Designing an antibody Fv against a SnoaL-like polyketide cyclase

The target is a SnoaL-like polyketide cyclase from Rhodococcus tukisamuensis.

Target sequence: MQSTDVSEAAKAVVRRNTEEVQGGGDFEVFDQLFADDFLDHTPQPNMIPTKEGVRDLYQRLRTAFPDFHADIHWQAADGGLVTTFKTYRGTHLGAFLGVEPTGREVQFETVDAMRVRDGRIVEHWGVANLFSLMQQLGGFPKADS

Starting Fv, numbered sequentially along each chain: VH: QVQLVQSGAEVKKPGSSVKVSCKASGGSIKNFGISWVRQAPGQGLEWMGWIYPLTGVTNYAQKFQGRVIITADESSNTAYMELNSLKSEDTAVYYCAKRFFVKDKKRKRITIDGFDIWGQGTMVTVSS VL: DIVLTQTPLSLPVSLGDQASISCRSSQSVSESRPNSYVHWYLQKPGQSPKLLIYKVSNRASGVPDRFSGSGSGTDFTLKISRVEAEDLGVYFCSQAGPQLRYTFGAGTKLELK

This is the structural model for those sequences.
Amino acid sequence: MQSTDVSEAAKAVVRRNTEEVQGGGDFEVFDQLFADDFLDHTPQPNMIPTKEGVRDLYQRLRTAFPDFHADIHWQAADGGLVTTFKTYRGTHLGAFLGVEPTGREVQFETVDAMRVRDGRIVEHWGVANLFSLMQQLGGFPKADS
Amino acid sequence: QVQLVQSGAEVKKPGSSVKVSCKASGGSIKNFGISWVRQAPGQGLEWMGWIYPLTGVTNYAQKFQGRVIITADESSNTAYMELNSLKSEDTAVYYCAKRFFVKDKKRKRITIDGFDIWGQGTMVTVSS
Amino acid sequence: DIVLTQTPLSLPVSLGDQASISCRSSQSVSESRPNSYVHWYLQKPGQSPKLLIYKVSNRASGVPDRFSGSGSGTDFTLKISRVEAEDLGVYFCSQAGPQLRYTFGAGTKLELK
Repeated sequence: MQSTDVSEAAKAVVRRNTEEVQGGGDFEVFDQLFADDFLDHTPQPNMIPTKEGVRDLYQRLRTAFPDFHADIHWQAADGGLVTTFKTYRGTHLGAFLGVEPTGREVQFETVDAMRVRDGRIVEHWGVANLFSLMQQLGGFPKADS
Repeated sequence: QVQLVQSGAEVKKPGSSVKVSCKASGGSIKNFGISWVRQAPGQGLEWMGWIYPLTGVTNYAQKFQGRVIITADESSNTAYMELNSLKSEDTAVYYCAKRFFVKDKKRKRITIDGFDIWGQGTMVTVSS
Repeated sequence: DIVLTQTPLSLPVSLGDQASISCRSSQSVSESRPNSYVHWYLQKPGQSPKLLIYKVSNRASGVPDRFSGSGSGTDFTLKISRVEAEDLGVYFCSQAGPQLRYTFGAGTKLELK
């Protein structure tokens, strides 16, 4: 497979995770796309940096935002390493990040990088605009509690 | 398939309260959102508020804020709408309606859409 | 909140006619608010409203293909290609505004001439 073909195949794997798993709630597809030895280099606090940690995070997101999804703005790839800039969107119907449900429609941006090997996601690095999300949810962790 | 069955007609005096029930069958109420919509005689439809029963979160139309309380009871699979401080203009048919989540085949995402199942309606008459 | 303006308010027809009902919104639908699309309901006399069209153009289960919806931005249309007696009643459009607050149009009564 030529280098360009490797990059396009990797982008397709990452896009499929973003659309079908994160947007569609399809955890059978999640099991197909993530390698069993997956490693998250930037896990959220109290997240296990493994495939099961990502499954738990995705399930928590779906519970808090039953309409959770992402709009992909662009992807760039270097071989099997795919960078994706996207906006997450949802309606806050369950508890998330210590905030009880508000019923508000929210959005926040992310940039992540995922390494794809043999058609499976093996590594993740990412950042998300959680400051913006917390402002939309009506505050930050309270200083006096 | 989900069905919504509402409590029977009520006659109330001004200043009192009414509590209308909406019992679901064919599915657990905690799996979908419930809206309340009313229709005064000869008038159109007026949305009052919704509840997401899984978590209890509500949102009310501004007109009813402070007068309406929407609740859900998982054990009886029933949603309730209570309207306080009744006036003659509150005479209407009150409907409960199910919100539905739809997986969009084109974009492969889940959205919260309109009201796919409606209760039969409950007439509330407010008269002295 | 969103204002939905339906025209006409009354639409007299003969059976077999084509009918067209308009709904204009005070706020444009947006991809950034995927829950903001327009829906259509039919209320027959003495009955509860029933979902007819959701998300502008998708027919609800059991709705005949003579019903079609279209539109974008602020302008939306419901068409009936060939009116049948069972289609008579009041048609309402609806839209979710910010914070998922719903608004209905005033209704269009489809009735025989």

Every structure and every effect on binding described here is predicted by computation, not measured.

VH Val57 rests against target Leu93 and Pro101, and VH Ile112 against target Asp67. What happens with the two conservative replacements VH V57T/I112L?

Result: Computed binding goes down sharply, and the candidate cannot be placed reliably on the target. The starting design remains the parent, the design on which each new candidate is built. Threonine may bring an unwelcome hydroxyl to a nonpolar patch, or leucine may branch in the wrong place, but the two effects cannot be separated.

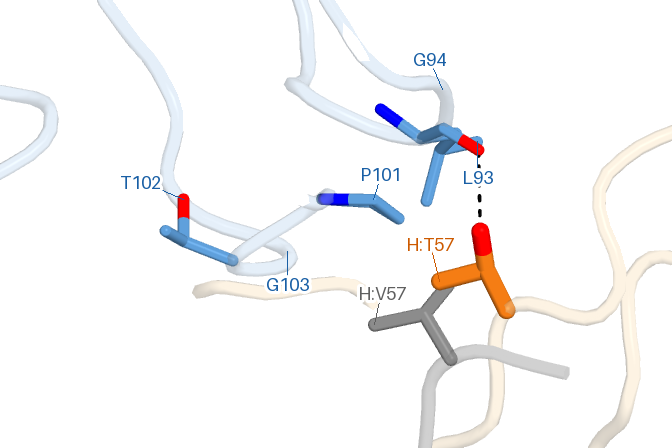
VH V57T near target Leu93 and Pro101, with the old side chain in gray, the new one in orange and target residues in blue. The close-ups each come from a single predicted structure, whose polar contacts are dashed; the discussion ignores those that don't recur across predictions.

The backbone of VL Ser32 hydrogen-bonds to target Arg89, while VL Arg33 forms a salt bridge with target Glu105. How does VL S32G/R33M fare?

Result: The pair is strongly disfavored by the calculation, and no dependable complex emerges. Glycine may loosen the loop, and methionine gives up the charge pair, perhaps without offering a useful contact in exchange.

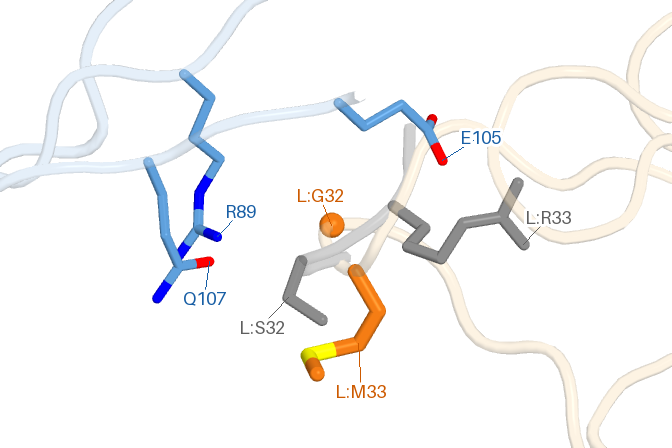
VL S32G/R33M, overlaid on the parent's pose, beside target Arg89, Glu105 and Gln107.

VH Ile110 makes a backbone-to-backbone hydrogen bond with target Gly23 and leans on Gly24. What if it changes along with the serine that bonds to target Arg89, in VH I110N/VL S32Y?

Result: This is a far poorer predicted binder, with an uncertain position on the target. Backbone bonds could in principle survive both replacements, so the cause may be the loss of isoleucine's nonpolar surface or the added bulk of tyrosine.

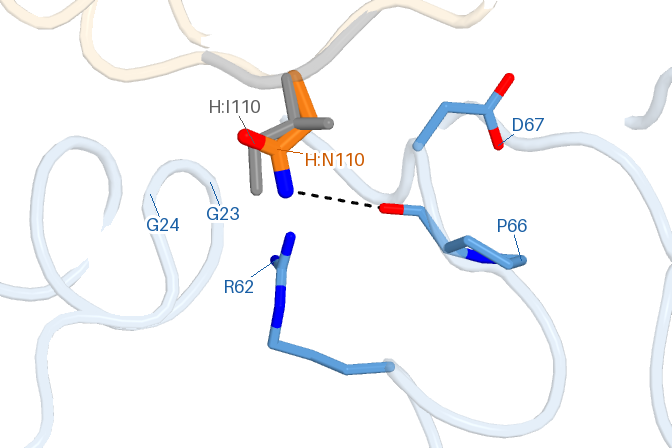
VH I110N with target Gly23, Gly24, Pro66 and Asp67.

VH Tyr52 lies against target Pro66 and Leu93. VH Lys108 runs alongside target Glu20, forms a salt bridge with it and bonds backbone to backbone with Gly24. What follows from VH Y52E/K108F?

Result: The modelled interaction gets much weaker, leaving no trustworthy structure. Putting a charge beside nonpolar residues and removing a salt bridge are both plausible costs.

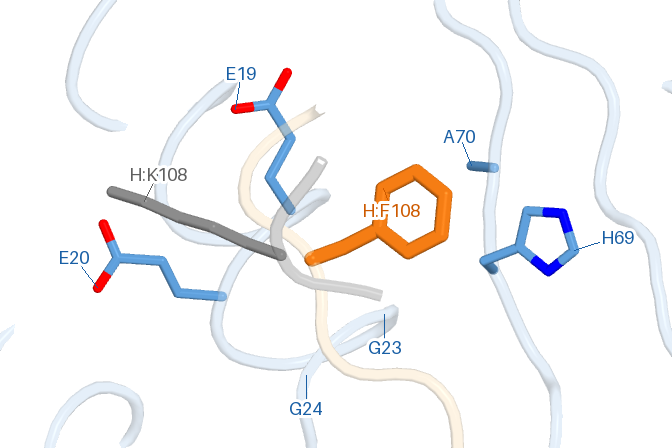
VH K108F near target Glu19, Glu20 and Gly24.

Suppose only the lysine facing target Glu20 changes. What does VH K108E do?

Result: The replacement is predicted to be highly deleterious, and the Fv finds no well-defined placement. This time the loss belongs to one position. Glutamate probably turns attraction to target Glu20 into repulsion, with Glu19 adding more negative charge nearby.

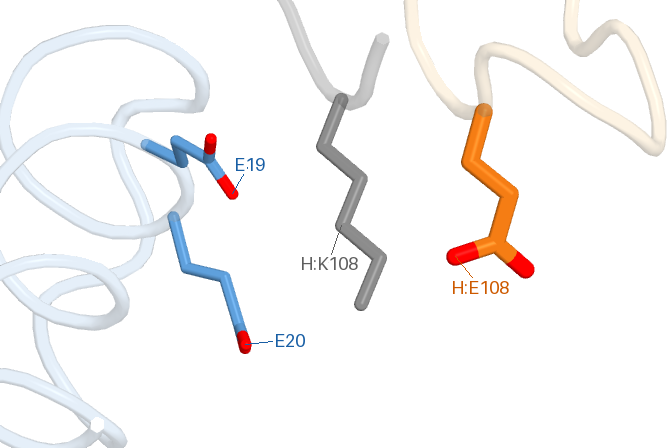
VH K108E, overlaid on the parent's pose, beside target Glu19 and Glu20.

VH Arg109 touches target Gly23 and His69, hydrogen-bonds to His69 and the Ala70 backbone, and forms a salt bridge with Asp71. VL Gln99 only grazes target Gly103 and Glu105. What should we expect of VH R109L/VL Q99G?

Result: Computed binding falls steeply, with no credible bound arrangement. Leucine cannot reproduce arginine's polar contacts, which is a likely cost, although the glycine may contribute too.

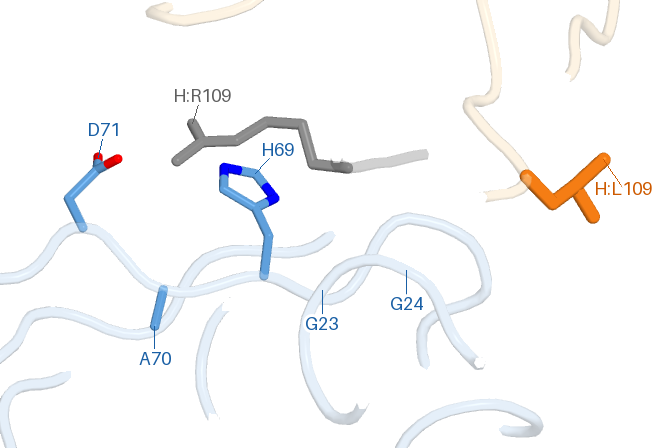
VH R109L, overlaid on the parent's pose, with target His69, Ala70 and Asp71.

Histidine can form hydrogen bonds. What happens when it replaces the arginine facing target Asp71, and the serine by target Arg89 changes as well, in VH R109H/VL S32G?

Result: The calculation strongly disfavors this candidate and leaves its contacts unresolved. Histidine is shorter than arginine and mostly uncharged, so it may fail to engage target Asp71. Again, an accompanying glycine prevents a clean attribution.

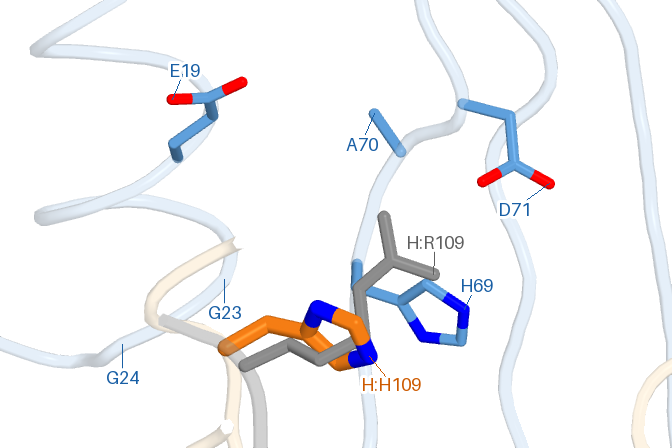
VH R109H with target Gly23, His69, Ala70 and Asp71.

VL Gln99 makes only glancing contact with target Gly103 and Glu105. What is the effect of VL Q99H alone?

Result: Computed binding goes up, and this candidate becomes the parent. VL His99 sits against target Arg104 and Glu105, hydrogen-bonds to Arg104, and makes bonds with Glu105 that involve each residue's backbone. The ring appears to fit this stretch closely enough to outweigh a hydrogen bond lost between VL Asn35 and target Thr91.

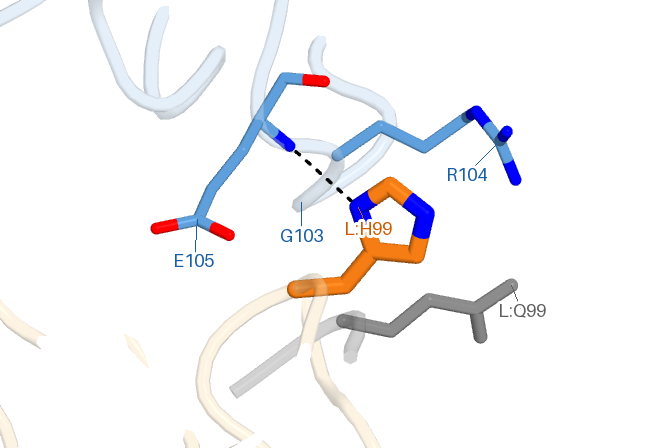
VL Q99H beside target Gly103, Arg104 and Glu105.

In this parent, VH Arg107 forms a salt bridge with target Asp71, whereas VH Arg99 has no persistent contact with the target. Where does VH R99I/R107K lead?

Result: The candidate is a better predicted binder, and both replacements are carried forward. VH Ile99 still has no lasting target contact, VH Lys107 merely brushes target Glu19, and VH Ile110 no longer leans on target Gly24. These contacts do not explain the gain, and neither replacement can be credited alone.

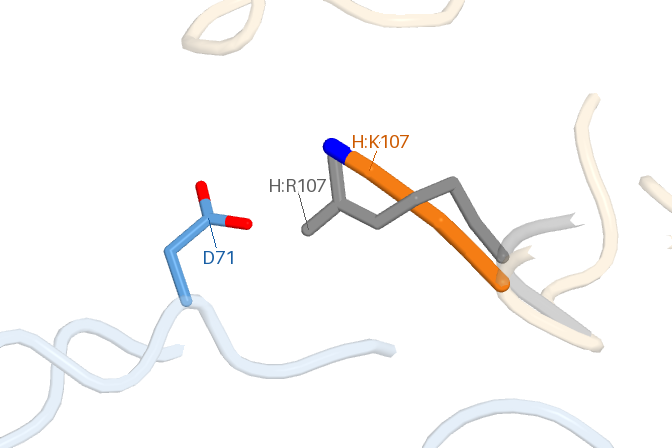
VH R107K with target Asp71.

VH Arg109 still engages target His69, Ala70 and Asp71, while VL Pro98 just skims target Glu105. How about VH R109D/VL P98A?

Result: The modelled interaction becomes far weaker, and no reliable complex is found. Aspartate would be expected to repel target Asp71, though removing the proline could also unsettle the loop that carries VL His99.

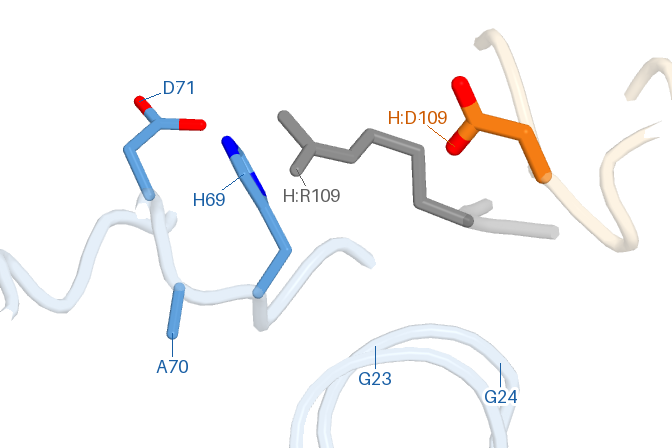
VH R109D, overlaid on the parent's pose, near target His69, Ala70 and Asp71.

VL Ser32 retains its backbone hydrogen bond to target Arg89. What does VL S32R do by itself?

Result: It is predicted to be about neutral, so the parent stays. VL Arg32 hydrogen-bonds to the backbone of target Glu105, and VH Arg109 regains its bond to target His69. Meanwhile, VL Pro34 loses contact with target His69, and VL Asn35 loses its bond to target Asp67. Gains and losses seem to cancel.

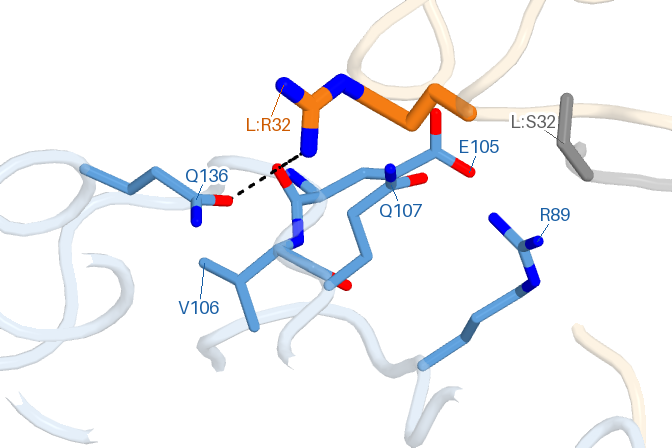
VL S32R, with the parent overlaid on the candidate's pose, near target Arg89, Glu105 and Gln107.

VH Thr111 has no regular partner on the target, and VL Arg33 pairs with target Glu105. What comes of VH T111G/VL R33K, which preserves the charge?

Result: Computed binding drops a long way, and the binding geometry is uncertain. Lysine may lack the reach or flat surface of arginine, or glycine may make the long VH CDR3 loop too flexible.

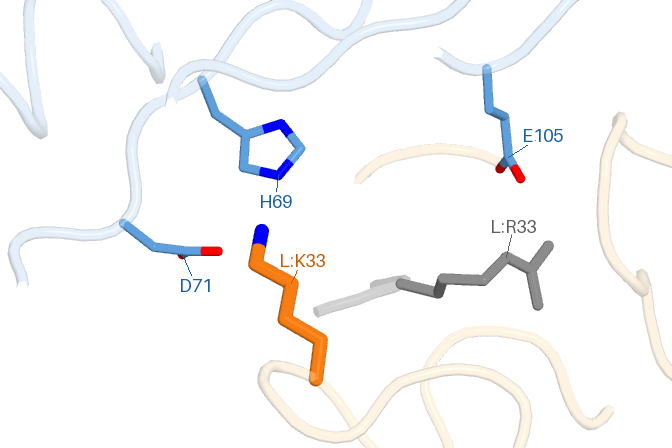
VL R33K, overlaid on the parent's pose, with target His69, Asp71 and Glu105.

VH Leu54 lies in a loop that meets the target but makes no consistent contact itself. What happens when VH L54A shortens it?

Result: Computed binding is essentially unchanged, and the replacement is not kept. Alanine also makes no consistent contact, suggesting that this side chain matters little. Elsewhere, VH Lys108 recovers its salt bridge to target Glu20 and VH Ile110 its contact with target Gly24, without a clear benefit.

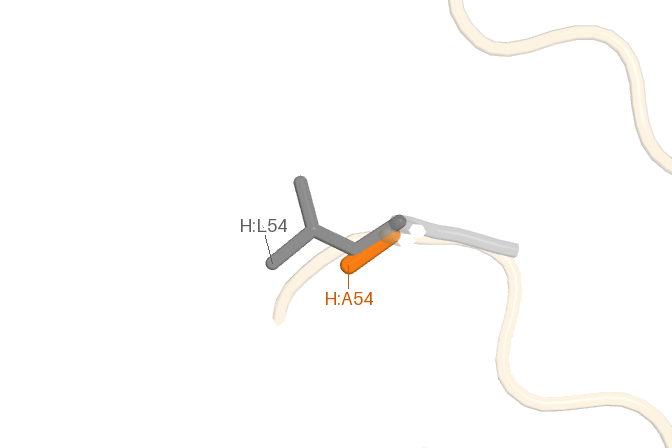
VH L54A, with no target residue near enough to be drawn.

VL His99 lies against target Arg104 and Glu105 and hydrogen-bonds to both, partly through its backbone. How does the calculation respond to VL H99G?

Result: It strongly disfavors the replacement. At this position only the backbone bond to target Glu105 survives, and contacts gained by VH Thr55 with target Leu93 and VH Arg109 with target His69 do not compensate. The comparison with both glutamine and glycine suggests that the histidine side chain itself supplies the advantage.

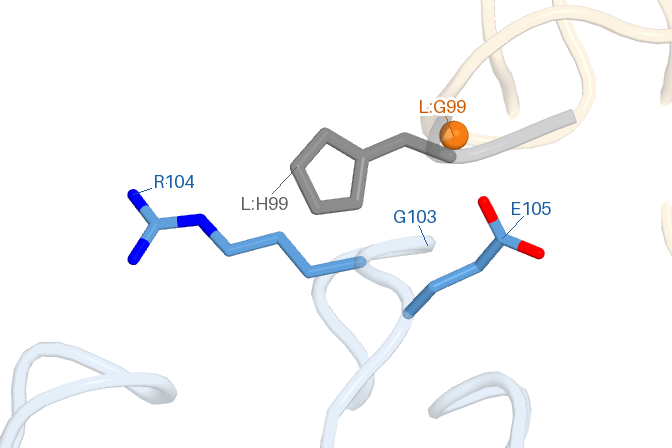
VL H99G beside target Gly103, Arg104 and Glu105.

Consider again VL Ser32, bonded to target Arg89, and VL Arg33, salt-bridged to target Glu105. What does VL S32R/R33Y bring?

Result: The modelled interaction gets stronger, and both replacements join the parent. VL Tyr33 lies against target Glu105, and VL Arg32 against target Gln107. VH Lys108 regains its salt bridge to target Glu20. The backbone of VL Glu31 now bonds to target Arg89, although its side chain approaches the similarly charged Asp71. Because VL S32R alone is about neutral, the tyrosine probably drives the gain, alone or together with the new arginine. Its broad ring may serve better here than the salt bridge.

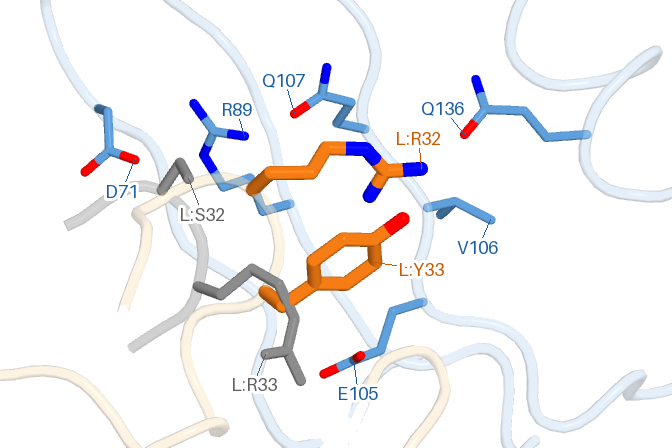
VL S32R/R33Y with target Asp71, Arg89, Glu105 and Gln107.

VH Phe101 rests on target Pro66, and VL Pro34 on target His69. What is the outcome of VH F101I/VL P34Y?

Result: This is a much poorer predicted binder, without a convincing placement, and the parent is retained. Isoleucine may cover target Pro66 less well than a flat ring, while tyrosine may crowd the interface or alter a loop shaped by proline.

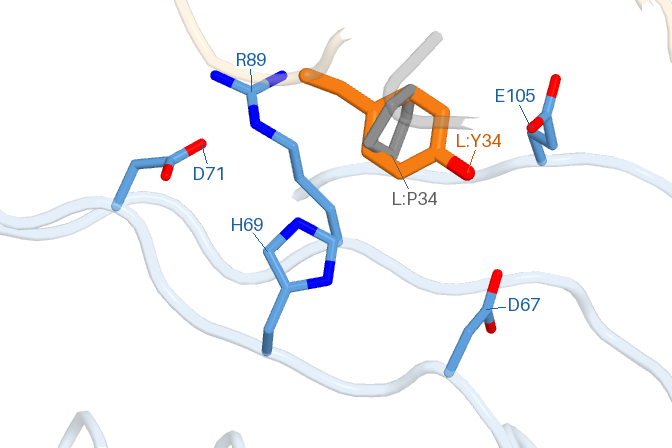
VL P34Y, overlaid on the parent's pose, near target Asp67, His69 and Asp71.

The best design overall carries VH R99I/R107K and VL S32R/R33Y/Q99H. It is a far better predicted binder than the starting Fv, and its interface is modelled with confidence.

Final Fv: VH: QVQLVQSGAEVKKPGSSVKVSCKASGGSIKNFGISWVRQAPGQGLEWMGWIYPLTGVTNYAQKFQGRVIITADESSNTAYMELNSLKSEDTAVYYCAKIFFVKDKKKKRITIDGFDIWGQGTMVTVSS VL: DIVLTQTPLSLPVSLGDQASISCRSSQSVSERYPNSYVHWYLQKPGQSPKLLIYKVSNRASGVPDRFSGSGSGTDFTLKISRVEAEDLGVYFCSQAGPHLRYTFGAGTKLELK

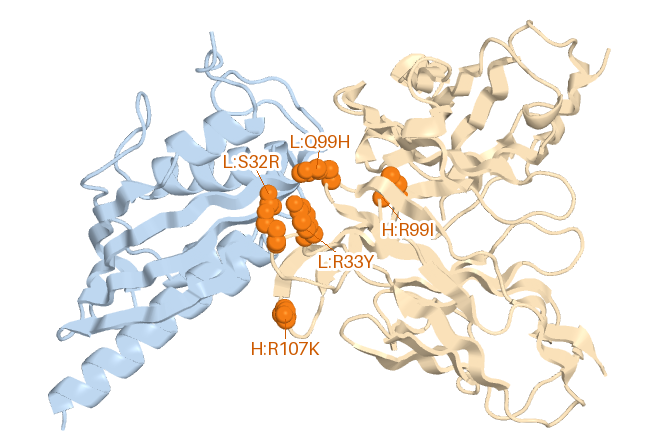
The whole final complex, with the target in pale blue, the Fv in pale orange and side chains that differ from the start as orange spheres.

What, then, does this target want? The predictions favor long, positive side chains facing target Glu20 and Asp71, supplied by VH Lys108 and VH Arg109. The evidence is direct for the lysine, whereas the arginine is only ever replaced alongside another residue. Around target Arg104 and Glu105, they favor close-fitting polar rings: histidine at VL 99, and tyrosine at VL 33 with arginine at VL 32. The salt bridge from VL 33 is dispensable in that setting.

The favored design also keeps nonpolar and aromatic cover, with VH Trp50, Tyr52 and Val57 over target Leu93, VH Phe101 on target Pro66, VH Ile110 and Ile112 against target Asp67, and VL Pro34 on target His69. Their individual contributions are not isolated. The predictions argue most clearly against an acid at VH 108 and glycine at VL 99. More tentatively, they discourage replacing VH Arg109, making the nonpolar contacts polar, or introducing glycine elsewhere in the contacting loops.